# A helical minibinder against the chaperone NarJ

An aspartate on one helix of NarJ places a negative charge beside a surface made largely of alanines and valines. This surface, together with a nearby lysine and a short loop, is the site considered here. The target is the respiratory nitrate reductase chaperone NarJ from Rhodovulum, possibly a single domain of it, and the binder is a 66-residue miniprotein. Binding was never measured; every structure and effect described here is a computed prediction.

Target sequence: MIVTLKALAAMLLPPCAGFKAATWDVADAMLAEDRLAPEVRRQLLPLLDEFHEMDLCNQQERFVALFGHSPALSLNLCMHMPSDEYTGLSDDPHGDKSDYLPHFLNTLAGRPEPEIRQVLAEAAPVFALLAIRLEAIGSSYAGVFRALLYLGATARDLGHRTVRAHSPYIADRPYKPARSGR

Starting binder: NPPPGFYPEAAALRLYYEIVINRVRDKITEEEIEEFTEKFEELVSNPKTIEEAKEFIKKVKEYENQ

Backbone model:
Amino acid sequence: MIVTLKALAAMLLPPCAGFKAATWDVADAMLAEDRLAPEVRRQLLPLLDEFHEMDLCNQQERFVALFGHSPALSLNLCMHMPSDEYTGLSDDPHGDKSDYLPHFLNTLAGRPEPEIRQVLAEAAPVFALLAIRLEAIGSSYAGVFRALLYLGATARDLGHRTVRAHSPYIADRPYKPARSGR
Amino acid sequence: NPPPGFYPEAAALRLYYEIVINRVRDKITEEEIEEFTEKFEELVSNPKTIEEAKEFIKKVKEYENQ
Repeated sequence: MIVTLKALAAMLLPPCAGFKAATWDVADAMLAEDRLAPEVRRQLLPLLDEFHEMDLCNQQERFVALFGHSPALSLNLCMHMPSDEYTGLSDDPHGDKSDYLPHFLNTLAGRPEPEIRQVLAEAAPVFALLAIRLEAIGSSYAGVFRALLYLGATARDLGHRTVRAHSPYIADRPYKPARSGR
Repeated sequence: NPPPGFYPEAAALRLYYEIVINRVRDKITEEEIEEFTEKFEELVSNPKTIEEAKEFIKKVKEYENQ
């Protein structure tokens, strides 16, 4: 699943001209790798269409508005889990332990597929939290986190350990605390 | 903040290169793959040569039609 996971990681980076130009080649490669169910791929199509069709500057502005300074949608894993649980997720013998989700996923993609699925399953509460928050504001980015949840779902029979998702901004705020819009 | 060396344009090009090289792997030798990959990494690792890295991928992609 190296291509699929690296593609999902790249979708969570600030939009750039290179990815915009390559969008449908990336989508074709994900389809050929065949790690996502058809319904999960369909949920990615709105975002993929936007990467290809939307003006790059508008894409970059949207990205900053969603992920740039929002603690509730931070792409830093430590914002959504206890620090001791995060340490277990980011073990990489060859690199820095990355708190930054796009880098974390890109590094994870180099592992054997069963280990990838286990790590994604352990992080599933965070992905569920972000997916629901993004869905509540109508963002096509929710599809990325649903795909990550799908990839981890086949590993739950291999282990019971999951990290507990939390966010001080959700727990202390009047909108729904557990998921996007919570 | 992305880690050093992990920024959007380089990451996108590395992903696209991996896709392209996998599509042409059966049309080229392992020695050619090593040479292409070494050249690509040289170009993509330097911001001043990012456009040359894009052009290099296009040249490698042409092997799909052989």

In the starting model, the binder's first helix lies across the site. Its Tyr16 hydrogen bonds to the aspartate, target Asp25, and its Arg23 forms a salt bridge with the same residue. Binder Leu15 and Ile19 cover a patch around target Val26, while binder Glu18 pairs with target Lys6. Binder Pro8 and Glu9 meet the target loop that carries Leu13, Pro14 and Cys16, and the binder's amino-terminal segment rests near target Tyr100 and His103. Each variant is built on and compared with the baseline, the best design up to that point.

## Polar side chains of the first helix

For Arg23Lys, the model expects binding to hold. Binder Arg23 engages both the side chain and the backbone of target Asp25, whereas the shorter lysine keeps the positive charge but makes no lasting contact. These interactions therefore seem to contribute little in the starting design, which remains the baseline.

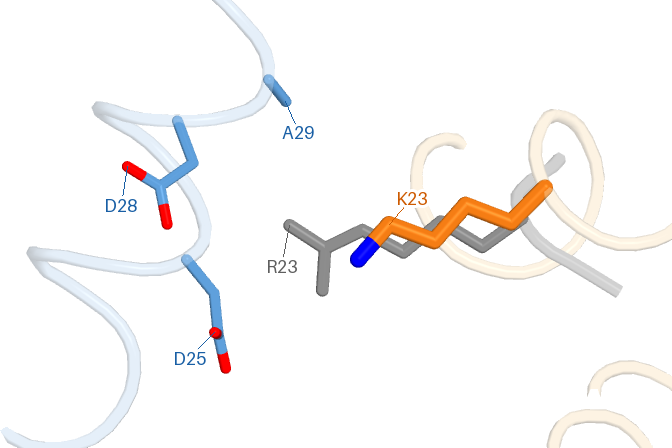
Arg23Lys beside target Asp25, Asp28 and Ala29, with the old side chain in gray, the new one in orange and target residues in blue. Each close-up shows one of several predicted models, with close polar atoms joined by dashes; the text goes by what most predictions agree on, which may be fewer bonds.

The prediction for Glu9Arg is that binding is sharply down. Binder Glu9 lies against target Cys16, and with arginine in its place the model cannot settle on a position for the binder. A longer side chain of opposite charge presumably suits this loop poorly, although charge and size cannot be separated here. Glutamate is retained.

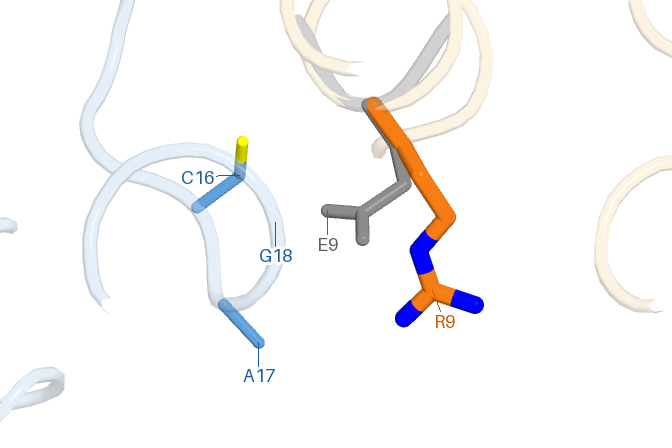
Glu9Arg with target Cys16, Ala17 and Gly18.

Set against the baseline, the Tyr17Phe variant is judged better in predicted binding. The substitution removes a hydroxyl from the first helix, at a position where neither ring makes a persistent contact with the target. Elsewhere, binder Glu9 gains a hydrogen bond to the backbone of target Ala17, while binder Pro2 leaves target Tyr100 and binder Phe6 leaves target Leu13 and Pro102. The benefit is probably indirect, perhaps a change in how the helix is seated. This variant becomes the baseline.

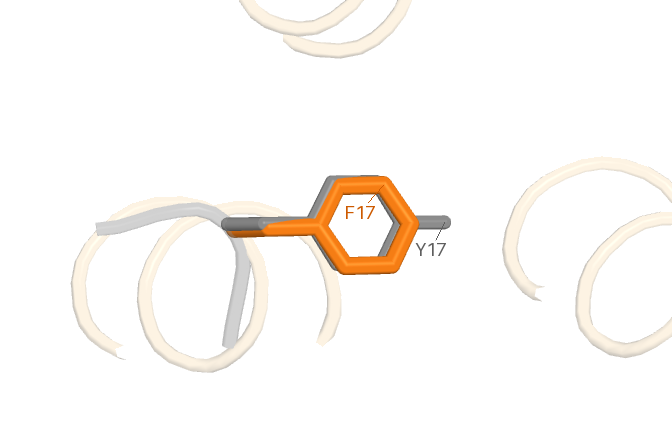
Tyr17Phe, with no target residue near enough to be drawn.

With Arg23Lys now placed on the Phe17 binder, predicted affinity is greatly decreased relative to the baseline. Here the arginine only grazes target Asp25, and the lysine again finds no partner. Binder Phe6 settles against target Leu13, Pro102 and His103, and binder Glu9 loses its hydrogen bond to target Ala17. The small local change does not explain so large a penalty, which may instead reflect the rearrangement at the other end of the helix. The substitution is set aside.

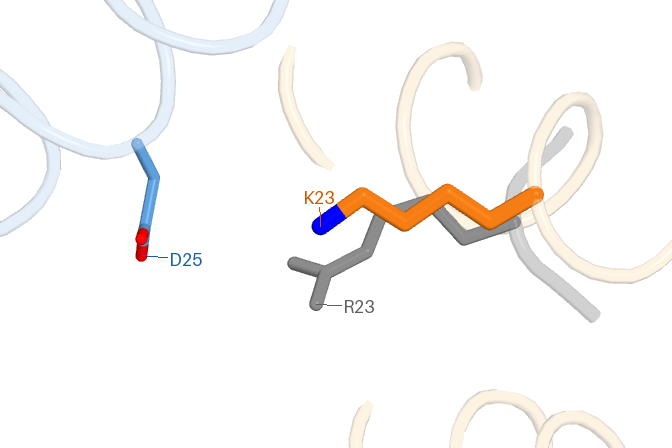
Arg23Lys in the Phe17 binder, beside target Asp25.

## The margins of the interface

Lys61Val appears, in the model, to have essentially no effect on binding. Binder Lys61 reaches from the third helix to brush target Asp25, and the short, uncharged valine gives up that contact. Binder Arg23 comes to rest on Asp25, while binder Tyr16 loses its hydrogen bond to it and binder Ile19 parts from target Val3. These changes may be minor or may offset one another, and the baseline keeps Lys61.

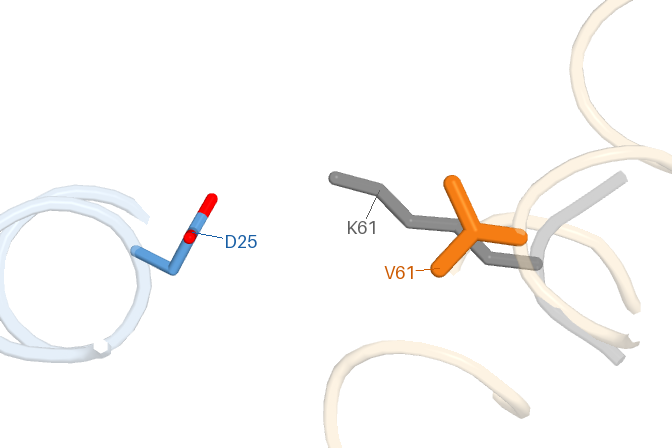
Lys61Val beside target Asp25.

For Asn1Tyr, the model expects binding to fall. The asparagine at the tip of the binder's terminal loop has no regular partner, whereas tyrosine reaches target Gly68. Binder Pro2 and Pro3 also meet target Tyr100, and binder Phe6 meets target Leu13. In exchange, binder Pro8 separates from target Cys16 and binder Ala12 from target Gly18. One reading is that contacts at the terminus do not repay a loosening of the helix. Asn1 stays.

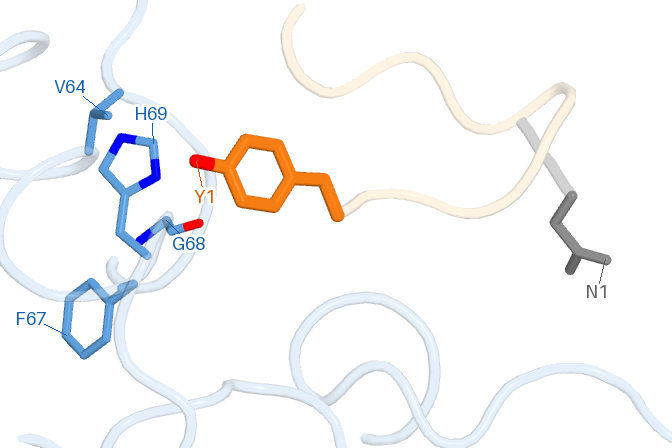
Asn1Tyr near target Val64, Phe67, Gly68 and His69, with the old binder laid onto the new pose.

The call for Glu9Leu/Arg23His is that predicted binding is steeply down. In the baseline, binder Glu9 touches target Cys16 and hydrogen bonds to the backbone of target Ala17 and Gly18, while binder Arg23 lies just within reach of target Asp25. The variant has no reliable placement. A leucine side chain cannot accept hydrogen bonds, which makes position 9 a plausible cause and agrees with Glu9Arg, but the histidine may also contribute. Neither substitution is kept.

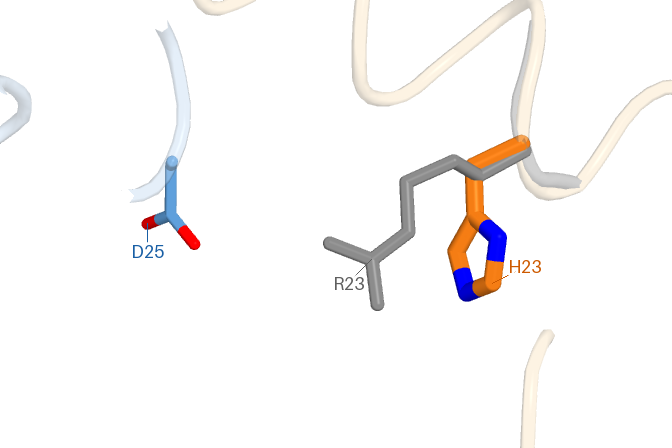
Arg23His beside target Asp25, with the variant laid onto the earlier design's pose.

Compared with the baseline, the Tyr7Lys variant is judged about equivalent in modelled binding. Binder Tyr7, early in the first helix, leans on target Leu13, and lysine does not maintain this contact. The backbone of binder Asn1 gains a hydrogen bond to target Asn76, and binder Pro2 and Pro3 reach target Tyr100. Meanwhile, binder Pro8, Glu9 and Ala12 lose interactions with target Cys16, Ala17 and Gly18, respectively. The ring seems dispensable, possibly because the terminus compensates, but the baseline is unchanged.

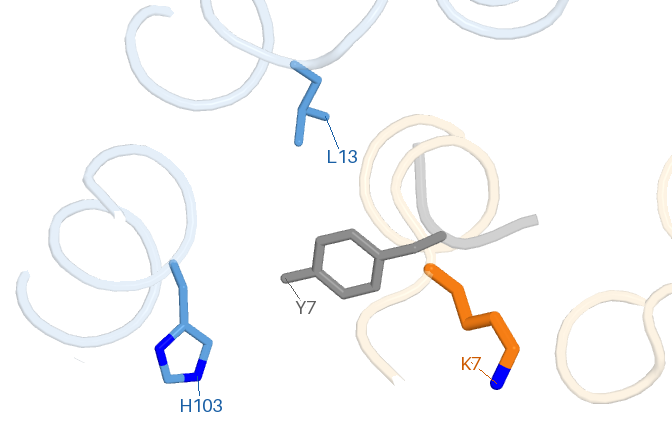
Tyr7Lys with target Leu13 and His103.

## The central face and the amino terminus

With Leu15Glu/Ile19Val on the binder, computed affinity falls far below the baseline. Binder Leu15 ordinarily fits against target Lys6, Ala7 and Val26, and binder Ile19 against target Val3, Val26 and Ala29. After the change, the model cannot dock the binder with confidence. Burying a carboxylate on this mostly nonpolar patch is likely to be costly even with a lysine nearby, and valine offers less surface than isoleucine. The two effects cannot be separated, and the pair is discarded.

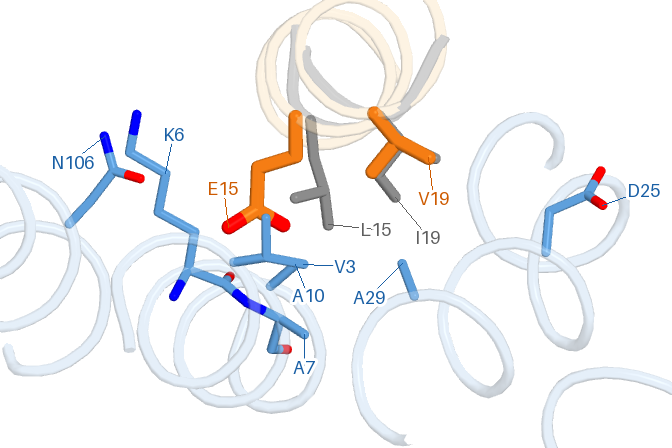
Leu15Glu/Ile19Val near target Val3, Lys6, Ala7, Ala10, Asp25 and Ala29, with the variant laid onto the earlier design's pose.

Tyr16Leu appears to impair predicted binding severely. Binder Tyr16 lies across target Ala22 and Asp25 and hydrogen bonds to the aspartate, whereas leucine retains only the contact with Ala22. The binder shifts, gaining contacts with target Tyr100 and Leu13 through its amino-terminal segment, while its Pro8 leaves target Cys16 and its Glu9 loses the hydrogen bonds to target Ala17 and Gly18. A ring bearing a hydrogen-bond donor may thus help to hold the whole helix in place. Tyrosine remains in the baseline.

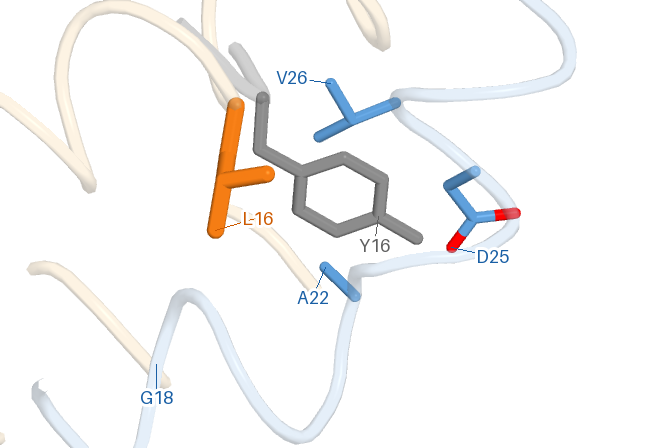
Tyr16Leu with target Gly18, Ala22, Asp25 and Val26.

For Asn1Asp, the model expects binding to fall a long way. The new aspartate adds a negative charge but only skims target Tyr100, where asparagine made no stable contact. Binder Phe6 gains contacts with target Leu13, Tyr100 and Pro102, while binder Glu9 loses its backbone hydrogen bonds to the target and binder Ala12 leaves target Gly18. As with Asn1Tyr, gains near the terminus accompany losses along the helix, although the contacts do not reveal why the charge would cause this. The variant is dropped.

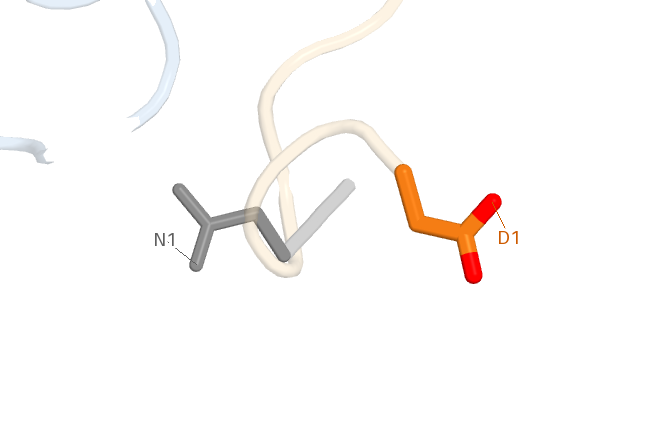
Asn1Asp, with the old binder laid onto the new pose and no target residue near enough to be drawn.

## The target loop and its flanking helices

The prediction for Pro8Ala/Arg23Lys is that binding is up. Binder Pro8 contacts target Pro14 and Cys16, and alanine keeps both while adding target Leu13. Lysine at binder position 23 gives up a marginal contact with target Asp25, and binder Ala12 loses touch with target Gly18. A small, helix-favoring alanine may sit more closely against the loop, and Arg23Lys alone has brought no benefit. Pro8Ala is not tested alone, however, so the gain belongs to the pair. Both substitutions join Phe17 in the baseline.

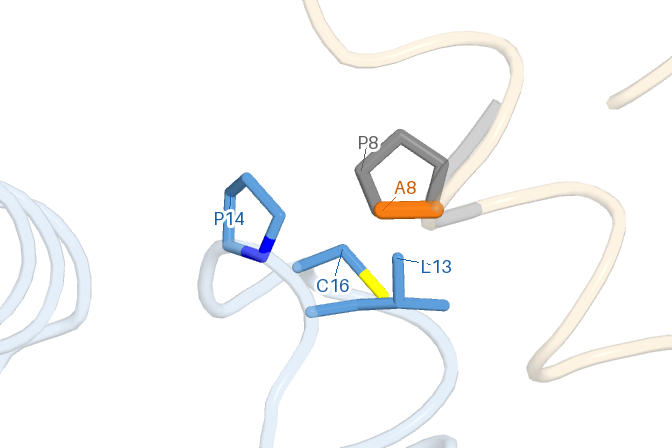
Pro8Ala with target Leu13, Pro14 and Cys16.

Against this new baseline, the Ala8Val variant is judged far worse in predicted binding. Valine still meets target Pro14 and Cys16 but no longer target Leu13. Binder Tyr7 also loses that leucine, and binder Leu15 lifts away from target Ala7 and Val26. The branched side chain, which is also less suited to a helix, probably props the binder off the surface. Alanine is kept.

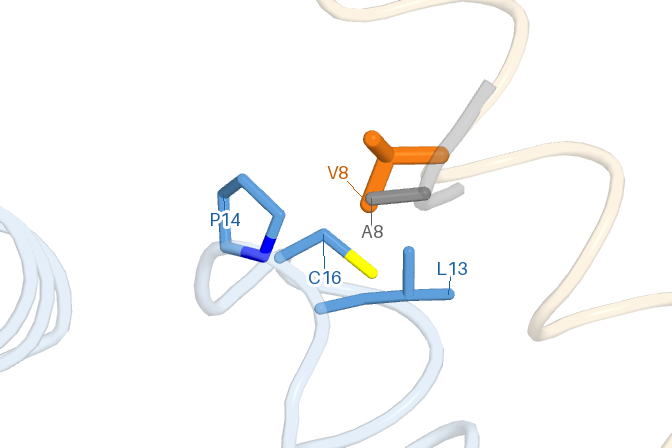
Ala8Val with target Leu13, Pro14 and Cys16.

With Tyr16Trp on the binder, predicted affinity is increased relative to the baseline. Tryptophan preserves the contacts with target Ala22 and Asp25, including the hydrogen bond, and extends to target Ala21. The binder's own Leu13 now meets target Gly18, and binder Lys61 forms a salt bridge with Asp25. The indole plausibly suits this spot because it covers more of the flat alanine surface while its NH replaces the hydroxyl as a donor. Trp16 is carried forward.

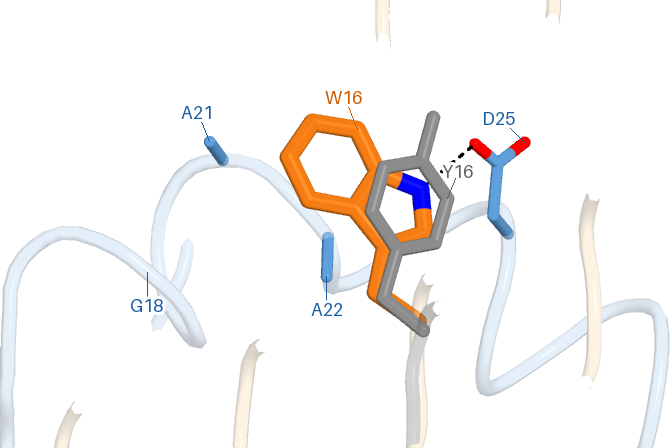
Tyr16Trp with target Gly18, Ala21, Ala22 and Asp25.

Trp16Phe appears to weaken modelled binding greatly. Phenylalanine still rests on target Ala22 and Asp25, but it neither reaches Ala21 nor makes the hydrogen bond. Binder Glu9 also loses its packing against target Ala17, as does binder Leu13 against target Gly18. Taken with the leucine and tyrosine results, this suggests that a hydrophobic side chain, even an aromatic one, is insufficient without a donor for the aspartate. The baseline retains tryptophan.

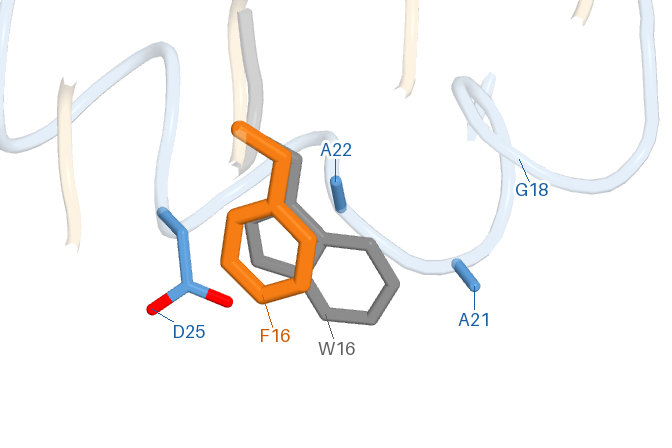
Trp16Phe with target Gly18, Ala21, Ala22 and Asp25.

For Leu15Trp, the model expects binding to fall sharply. Tryptophan touches the same target residues as leucine, namely Lys6, Ala7 and Val26, but its neighbors are disturbed. Binder Glu18 loses its salt bridge to target Lys6, binder Ile19 leaves target Val3, and binder Tyr7 leaves target Leu13. New salt bridges from binder Lys23 to target Asp25 and Asp28, and a contact between binder Ala12 and target Gly18, evidently do not compensate. The indole is probably too bulky for this space, and Leu15 stays.

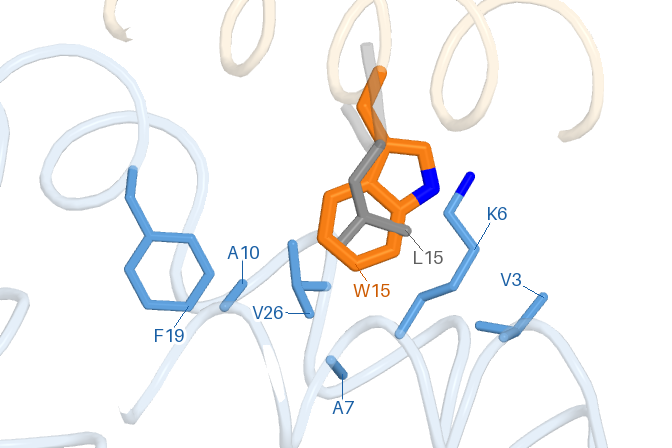
Leu15Trp among target Val3, Lys6, Ala7, Ala10, Phe19 and Val26.

## The interface as a whole

The best design is Pro8Ala/Tyr16Trp/Tyr17Phe/Arg23Lys. Its predicted binding is far better than that of the starting binder, and its interface is modelled with confidence.

Final binder: NPPPGFYAEAAALRLWFEIVINKVRDKITEEEIEEFTEKFEELVSNPKTIEEAKEFIKKVKEYENQ

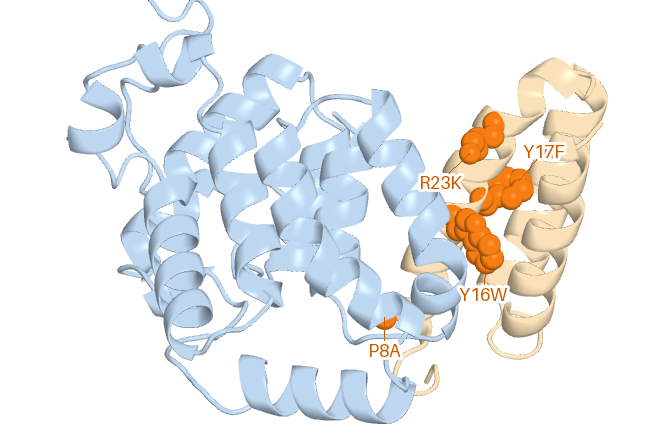
The final complex, with the target in pale blue, the binder in pale orange and the side chains that differ from the start as orange spheres.

The predictions favor a binder whose first helix is seated closely along the site. At binder position 16, they favor a broad aromatic side chain that can donate a hydrogen bond to target Asp25, with tryptophan ahead of tyrosine. At the target loop, they favor a small residue at binder position 8 and a glutamate at position 9 to engage the backbone of target Ala17 and Gly18. Medium-sized aliphatic residues, binder Leu15 and Ile19, cover the patch around target Val26. Binder Ala12 rests on target Phe19, and binder Glu18 and Lys61 add salt bridges to target Lys6 and Asp25. Phenylalanine is preferred to tyrosine at binder position 17 despite making no direct contact, whereas Lys23 is supported only in combination with Ala8.

The predictions disfavor valine at binder position 8, arginine at 9, added bulk and probably charge at 15, and side chains without a donor at 16. They also argue against tyrosine or aspartate at position 1, where added contacts near the terminus come with a looser fit of the helix against the target.